# A nanobody against an ArsR family regulator

The binder covers a largely helical patch on an ArsR family transcriptional regulator from Pseudomonadota, where acidic and hydrophobic side chains lie beside short stretches of loop. All structures are computed, and every effect described comes from a prediction model's assessment of the interface, not from measurement.

Target: MDAFSIQKARREQTRWRVLCWLDAHRPERMTDLALLALVQTLYQDATIHELQRELDYLADRNLLSIKRKGERWAMRLTYQGVDIVEYTVPCPDGIGRPKNPA

Starting nanobody: QVQLQESGGGLVQAGGSLRLSCAASGRTFSTRGMGWFRQAPGKEREFVAAIRWHRGYTKYVDSVKGRFTISRDNSKNTVYLEMNSLKPEDTAVYYCGARVKKGPDYETESAYDYWGQGTQVTVSS

Here is the predicted structure of the unmutated complex.
Amino acid sequence: MDAFSIQKARREQTRWRVLCWLDAHRPERMTDLALLALVQTLYQDATIHELQRELDYLADRNLLSIKRKGERWAMRLTYQGVDIVEYTVPCPDGIGRPKNPA
Amino acid sequence: QVQLQESGGGLVQAGGSLRLSCAASGRTFSTRGMGWFRQAPGKEREFVAAIRWHRGYTKYVDSVKGRFTISRDNSKNTVYLEMNSLKPEDTAVYYCGARVKKGPDYETESAYDYWGQGTQVTVSS
């Protein structure tokens, strides 16, 4: 895989895993710092800024909502985000949802 | 980690009604929905009805549409199956299942992670 494909896969997997972790944590919000620790189990060099870019990507598509208090972000899934995680709707491009649930 | 207890079964005449209950306890916050299945003697367990927590979607097997209604109580720990216009072919042991796994399929046994012990429904002519 070339560098473009590797970075694309990383962004798409990060987006999917964020949705999954928020789903497992429902109904509570999850902070960006807590999510970063989880992302770092997959990508040890992940930064808060990298994560925040993917959170904005998902929020722009109405898959999660972000509550911003200073430099801290807290996220929860929207109804549309839960639709994606539960496989009740087609997955949009840019999110690395596996074809079959686990 | 989720325990299910069915109740409300019994003997009823054709055309009658019953209300089944399925009470969930344990780690119920992890569930995504619940379903009812039934098994007549000598037959495979078959899907009857399901309800999903998200959006409240319900689904029914064709043979019970318009006669049975699945619903969830305000506490969200109990699911009901209102059975009206009962027929002898509805005679079966009714099982409640609870789902933790993801996916669109709520109509197969493998879609459910926990099961109750069942309650007998007998419809006489």

Numbering is sequential along each chain, not an antibody scheme. Swaps are always in the binder, and each variant is made from and compared with the current lead, initially the starting nanobody.

## CDR1 and the edge near target Asp23

The first variant combines Arg32Phe and Arg52Ile. Arg32 in CDR1 forms salt bridges with target Asp23 and Glu86, close to the like-charged Arg26, while Arg52 in CDR2 only grazes target Glu86 and Thr88. Predicted affinity is far lower, and the model cannot place the binder reliably. Removing positive charge beside acids is a plausible cause, though either swap could be responsible.

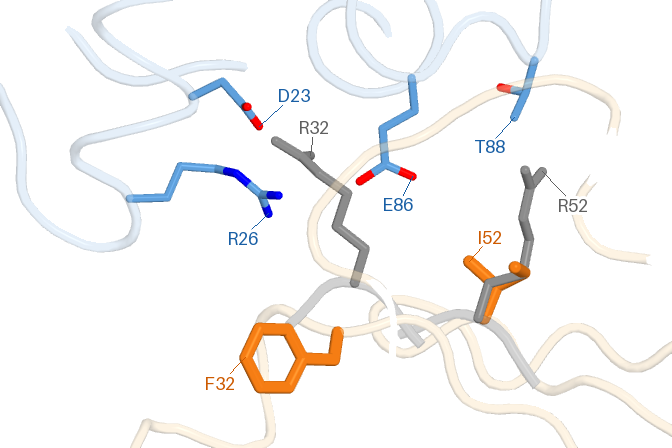
Arg32Phe and Arg52Ile, overlaid on the earlier pose near target Asp23, Arg26, Glu86 and Thr88, with old side chains gray, new ones orange and target residues blue. Each close-up shows one of several predicted models, with close polar atoms joined by dashes; the description keeps to bonds found in a majority of the models.

Ser30Arg replaces a CDR1 residue with no lasting target contact. The modelled interface improves, making this the current lead. Arg30 lies against target Arg26 and hydrogen-bonds to the backbone of Asp23 and Arg26, which probably outweighs the nearby like charge. Binder Lys102 also gains contact with target Glu86.

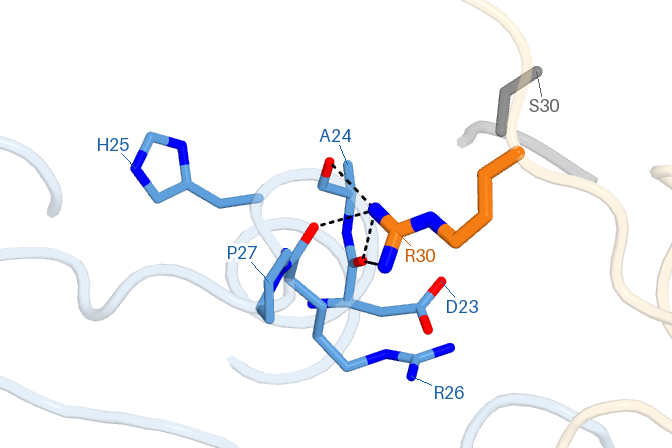
Ser30Arg beside target Asp23 through Pro27.

Phe29Leu in CDR1 and Ala111Ile in CDR3 alter residues that make no steady contact with the target. Predicted affinity increases, and both are kept. Neither new side chain engages the target, so the effect may come through loop shape. Binder His54 and Tyr57 gain contact with target Asp83 and Thr88, respectively. Binder Arg30 is no longer charge-to-charge with target Arg26, and binder Arg32 and Lys102 ease away from Glu86.

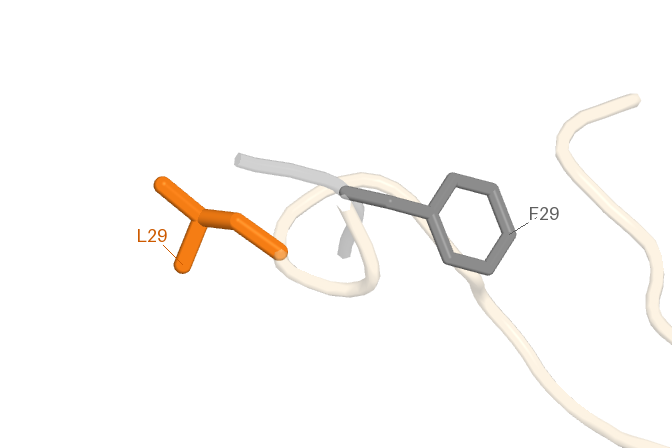
Phe29Leu, with the old binder overlaid on the new pose and no target residue near enough to draw.

## CDR2 and CDR3 around target Glu86

Next come Arg52Tyr and Gly103Ile. Arg52 now forms a salt bridge with target Glu86 and touches Thr88, while Gly103 in CDR3 shares a backbone-to-backbone hydrogen bond with Glu86. The pair is expected to reduce affinity sharply. No dependable binding mode emerges, perhaps because two partners of Glu86 change at once.

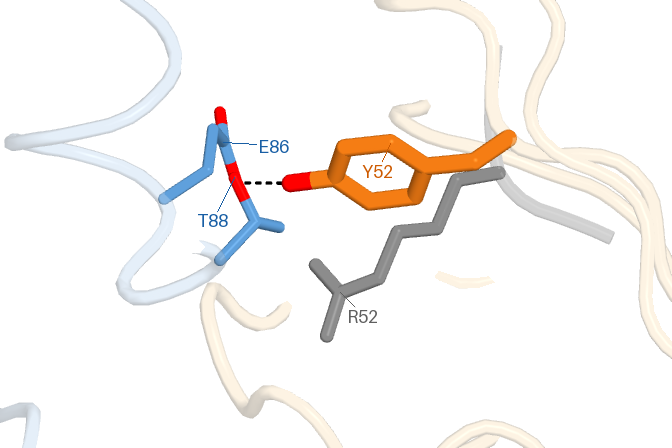
Arg52Tyr near target Glu86 and Thr88.

His54Ser is paired with Pro104Arg. His54 in CDR2 rests against target Tyr79, Val82 and Asp83, hydrogen-bonding to Asp83 and the Tyr79 backbone, and Pro104 touches target Tyr87 and Pro101. By the model, this variant is much less likely to bind. Its position is uncertain, and the loss of either ring could have undone a close fit.

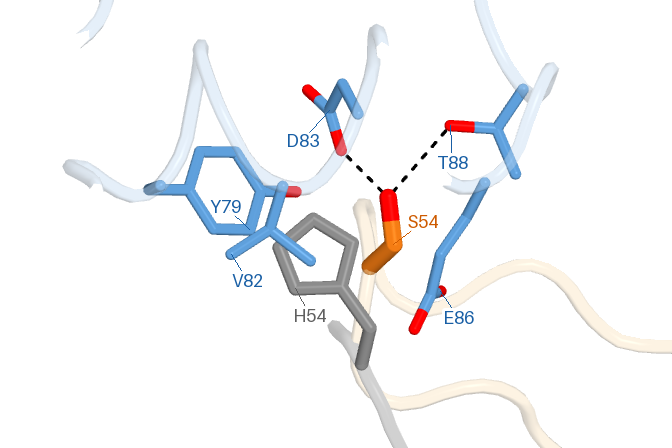
His54Ser near target Tyr79, Val82, Asp83 and Glu86.

Tyr57Arg removes a CDR2 ring that leans on target Thr88. Predicted affinity is higher, and the variant becomes the current lead. Arg57 finds no steady partner and binder His54 loosens its packing against target Asp83, so contacts do not explain the gain. Longer-range attraction to the acidic surface may contribute.

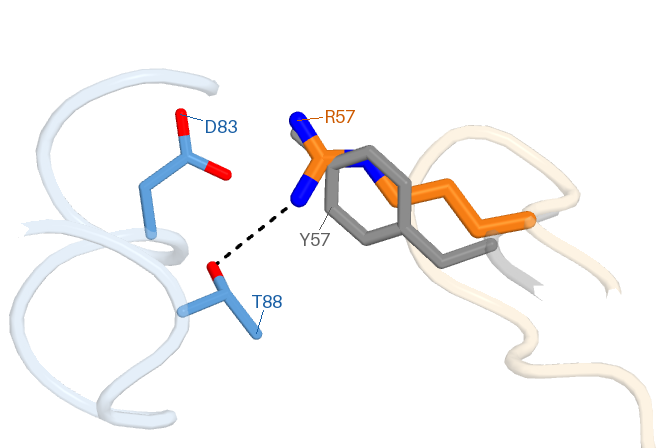
Tyr57Arg near target Asp83 and Thr88.

## The acidic patch and neighbouring valines

Arg32Lys and Arg55Ser are tried together. Arg32 bridges target Asp23 and Glu86, while Arg55 in CDR2 lies along target Tyr79 and forms a salt bridge with Asp83. Predicted affinity decreases steeply. The model settles on no clear arrangement, possibly because charge pairing is disturbed at both sites.

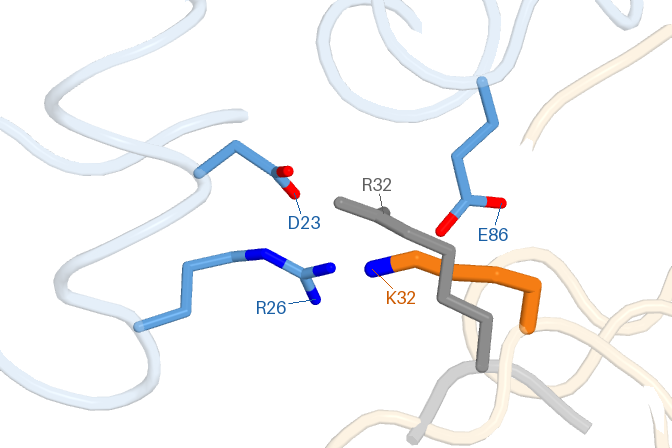
Arg32Lys near target Asp23, Arg26 and Glu86.

Arg32Lys alone changes the bridge between target Asp23 and Glu86 while keeping its charge. The modelled interface deteriorates badly. Lys32 still pairs with Asp23 and remains near Arg26, but loses Glu86. Arginine's broad guanidinium group apparently spans the acids as lysine's compact amine cannot.

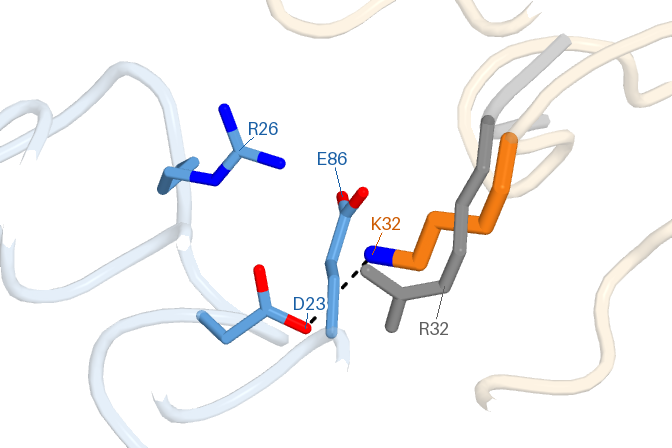
Arg32Lys on its own, with target Asp23, Arg26 and Glu86.

Gly103Glu adds a side chain where the binder backbone hydrogen-bonds to that of target Glu86. Binding becomes far less likely by the model, which offers no trustworthy placement. Glutamate may crowd this close approach, repel Glu86 or restrict a bend that glycine permits.

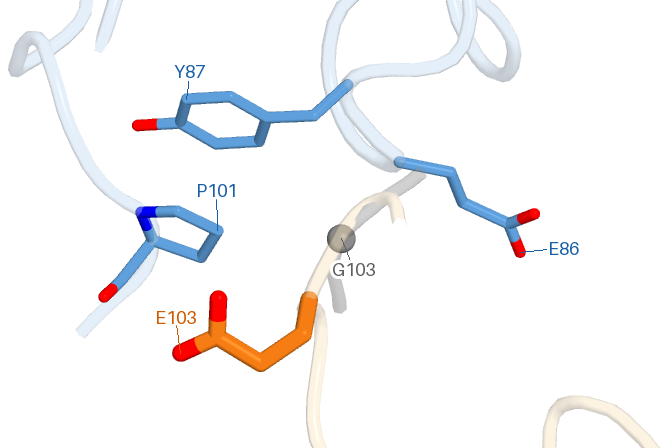
Gly103Glu, overlaid on the earlier pose near target Glu86, Tyr87 and Pro101.

His54Ile replaces the ring that touches target Tyr79 and Val82 and hydrogen-bonds to Asp83 and the Tyr79 backbone. Predicted affinity is much lower. Ile54 retains only the Val82 contact, and a new salt bridge from binder Arg57 to target Asp83 does not compensate. The site seems to need polar atoms as well as bulk.

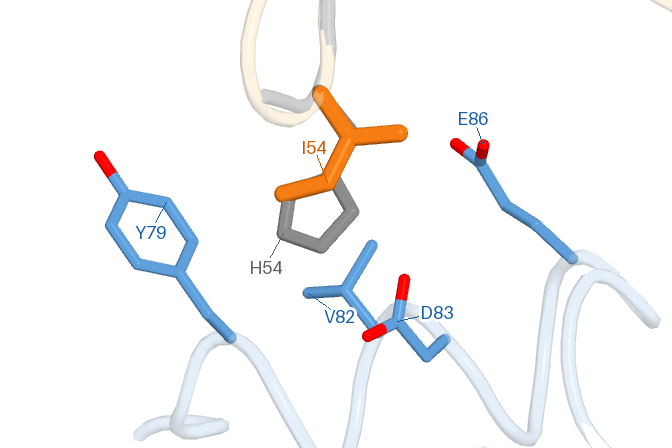
His54Ile among target Tyr79, Val82, Asp83 and Glu86.

Lys102Arg alters a CDR3 side chain resting on target Val85. Predicted affinity is essentially unchanged, so the current lead keeps lysine. Arg102 touches target Val85 and Glu86, hydrogen-bonds to the Val85 backbone and forms a salt bridge with Asp23. These extra contacts bring no clear benefit, perhaps because binder Arg32 already pairs with Asp23.

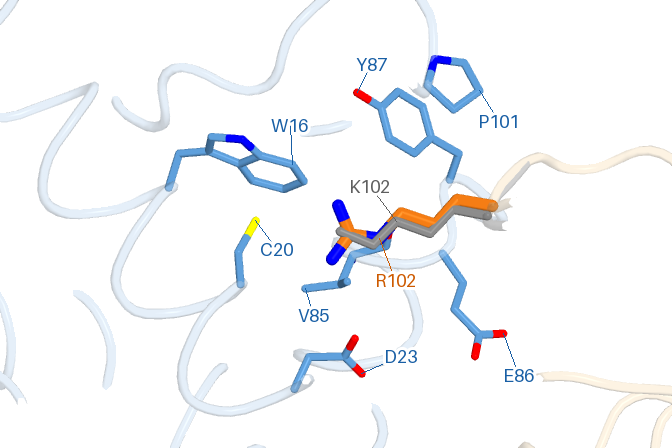
Lys102Arg near target Cys20, Asp23, Val85 and Glu86.

Lys102Tyr puts an aromatic ring in place of that same Val85 contact. The swap is expected to reduce affinity greatly, and the docking becomes uncertain. A flexible, positive chain probably suits this spot beside the acids better than a rigid, neutral ring.

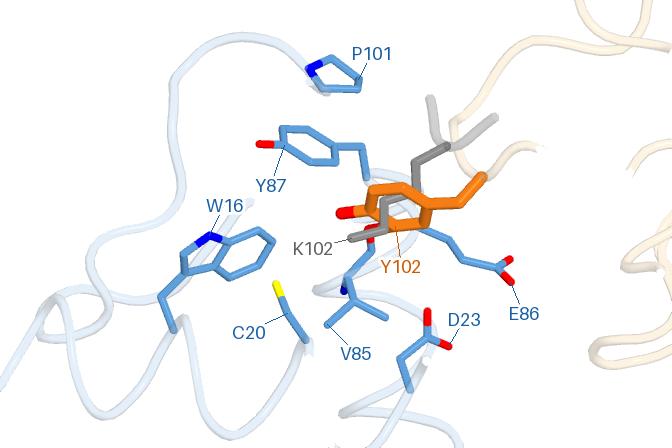
Lys102Tyr near target Trp16, Asp23, Val85 and Glu86.

## CDR2 against target Tyr79 and Asp83

His54Ser now comes alone, replacing the ring that engages target Tyr79, Val82 and Asp83. Predicted affinity decreases. Ser54 merely brushes those residues and Glu86, although binder Arg57 pairs with target Asp83 and binder Lys102 reaches Glu86. Serine is probably too short to reproduce histidine's fit, yet it costs less than isoleucine, whose branched bulk may sit awkwardly here.

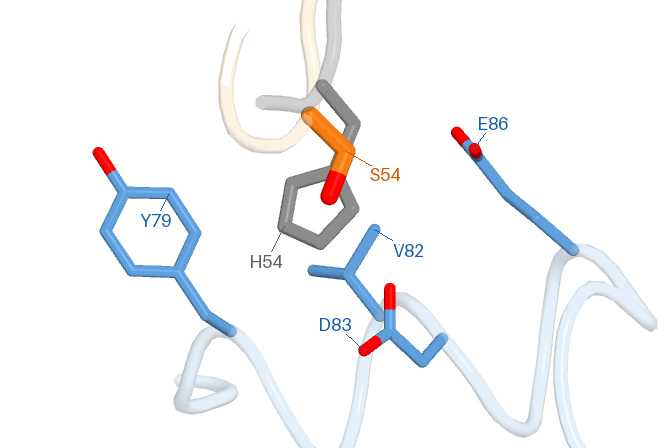
His54Ser on its own, with target Tyr79, Val82, Asp83 and Glu86.

Arg55Ser by itself shortens the side chain that lies along target Tyr79 and pairs with Asp83. The modelled interface deteriorates. Ser55 hydrogen-bonds to Asp83, but the salt bridge and Tyr79 contact disappear, as do the hydrogen bonds of binder His54. Binder Lys102 gains contact with target Glu86, apparently too little to offset these losses.

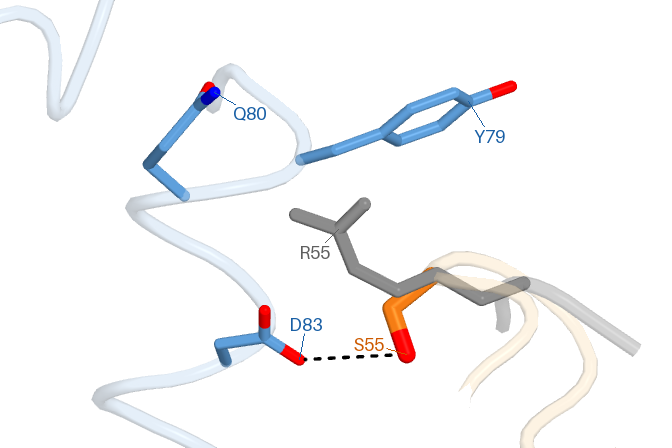
Arg55Ser beside target Tyr79, Gln80 and Asp83.

Arg55Trp offers a large ring in place of the arginine spanning target Tyr79 and Asp83. The variant is less likely to bind, by the model. Trp55 keeps the Tyr79 contact and hydrogen-bonds to Asp83. Since serine and tryptophan both lose the salt bridge, positive charge is the likely missing ingredient.

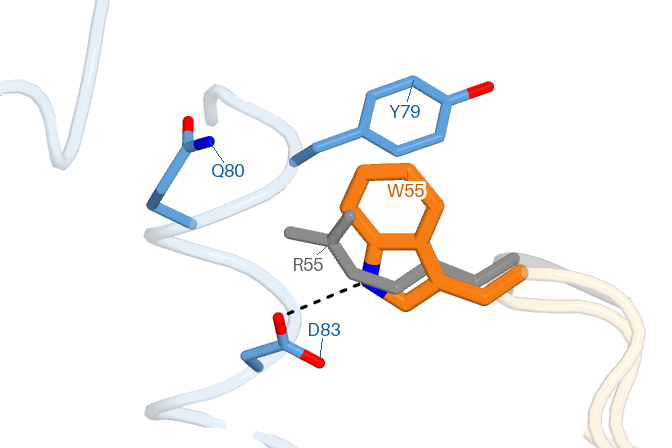
Arg55Trp beside target Tyr79, Gln80 and Asp83.

## The stretch from target Val85 to Thr88

Arg57Tyr restores the original residue at a position currently without a steady partner, while Lys102Met changes the contact with target Val85. Predicted affinity is far lower. Tyr57 returns to target Thr88 and Met102 still touches Val85, but binder Gly103 loses its backbone bond to Glu86. Both swaps remove positive charge, which may matter, though methionine's own effect is not isolated.

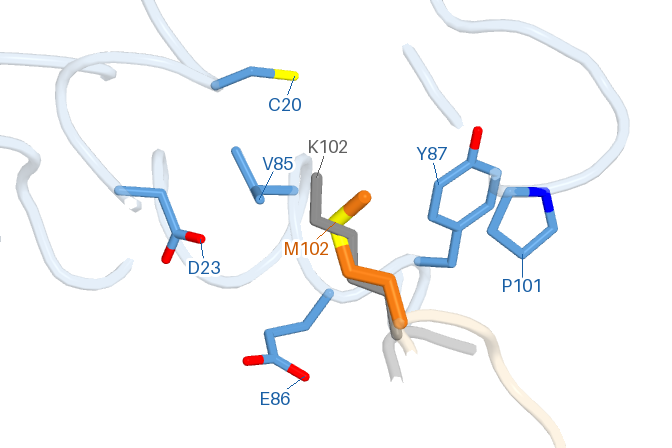
Lys102Met near target Cys20, Asp23, Val85 and Glu86.

Arg32Lys returns with Gly103Asn, altering both the bridge across target Asp23 and Glu86 and the residue bonded to the Glu86 backbone. The modelled interface deteriorates severely, leaving no credible docking. Arg32Lys is already very costly alone, so this says little about asparagine.

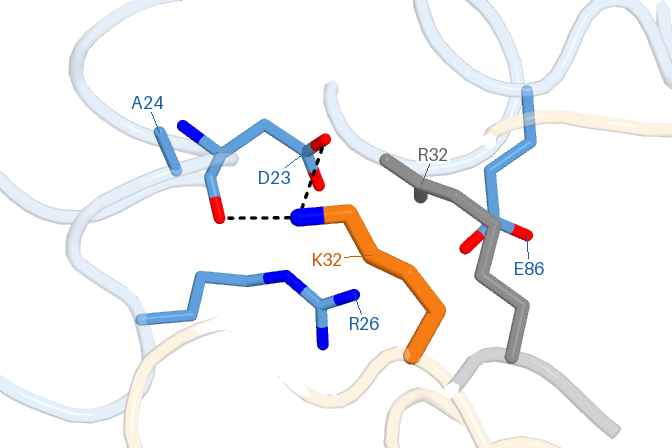
Arg32Lys near target Asp23, Ala24, Arg26 and Glu86.

Arg52Ser removes a side chain that forms a salt bridge with target Glu86. Predicted affinity decreases drastically, and the binder cannot be positioned with confidence. This single swap suggests that Arg52 is an anchor, in keeping with the paired variants carrying isoleucine or tyrosine there.

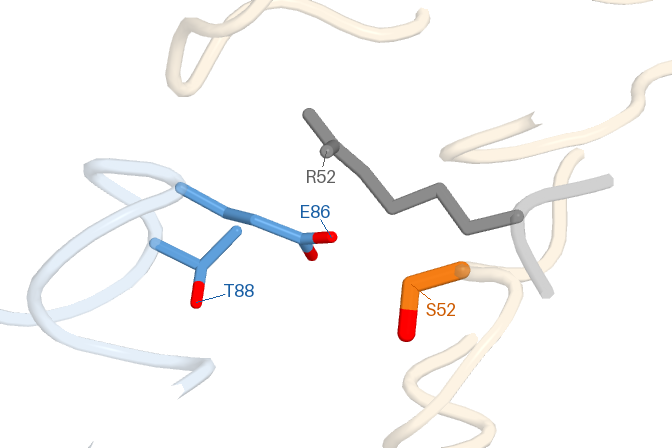
Arg52Ser near target Glu86 and Thr88.

Arg57Leu replaces the arginine that has no lasting target contact. The swap is expected to reduce affinity. Leu57 touches target Thr88 and binder His54 nestles against Asp83, but the bond between binder Gly103 and target Glu86 is lost. As with tyrosine, touching Thr88 seems worth less than carrying a positive charge.

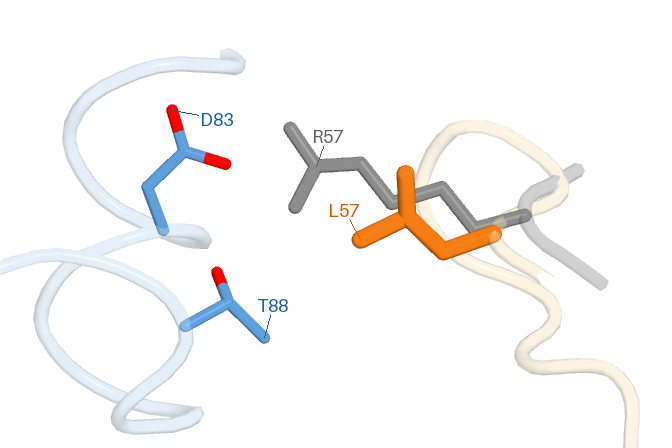
Arg57Leu near target Asp83 and Thr88.

## The whole interface

The best design carries Phe29Leu, Ser30Arg, Tyr57Arg and Ala111Ile. Its predicted affinity is far higher than the starting nanobody's, and its interface is confidently modelled. None of the changed residues holds a steady target contact in this model, even Arg30, so their benefit may be indirect.

Final design: QVQLQESGGGLVQAGGSLRLSCAASGRTLRTRGMGWFRQAPGKEREFVAAIRWHRGRTKYVDSVKGRFTISRDNSKNTVYLEMNSLKPEDTAVYYCGARVKKGPDYETESIYDYWGQGTQVTVSS

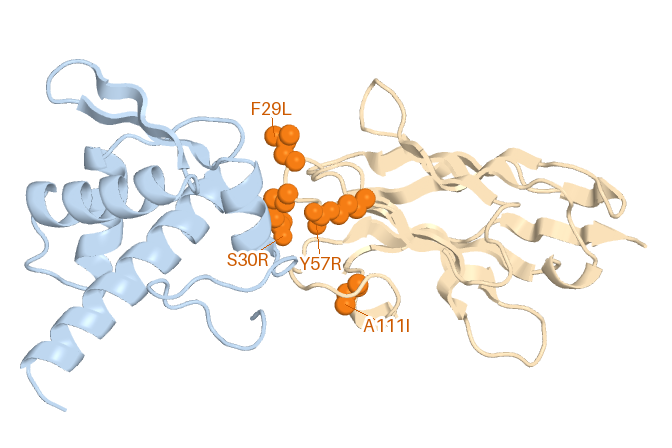
The final complex, with the target pale blue, the binder pale orange and side chains that differ from the start as orange spheres.

The predictions favor a binder that meets target Asp23, Asp83 and Glu86 with arginines. Binder Arg32 spans Asp23 and Glu86, Arg52 also pairs with Glu86, and Arg55 pairs with Asp83 while covering Tyr79. Position 54 does best with histidine, which combines hydrogen bonding with a fit against target Tyr79 and Val82.

In CDR3, the model prefers lysine or arginine at 102 against target Val85, and glycine at 103 for the backbone bond to Glu86. Pro104 rests on target Tyr87, though it is never swapped alone. At the edge of the site, arginine is favored over tyrosine or leucine at 57.

The predictions argue against lysine at 32, neutral replacements for the salt-bridging arginines, serine or isoleucine at 54, tyrosine at 102 and glutamate at 103.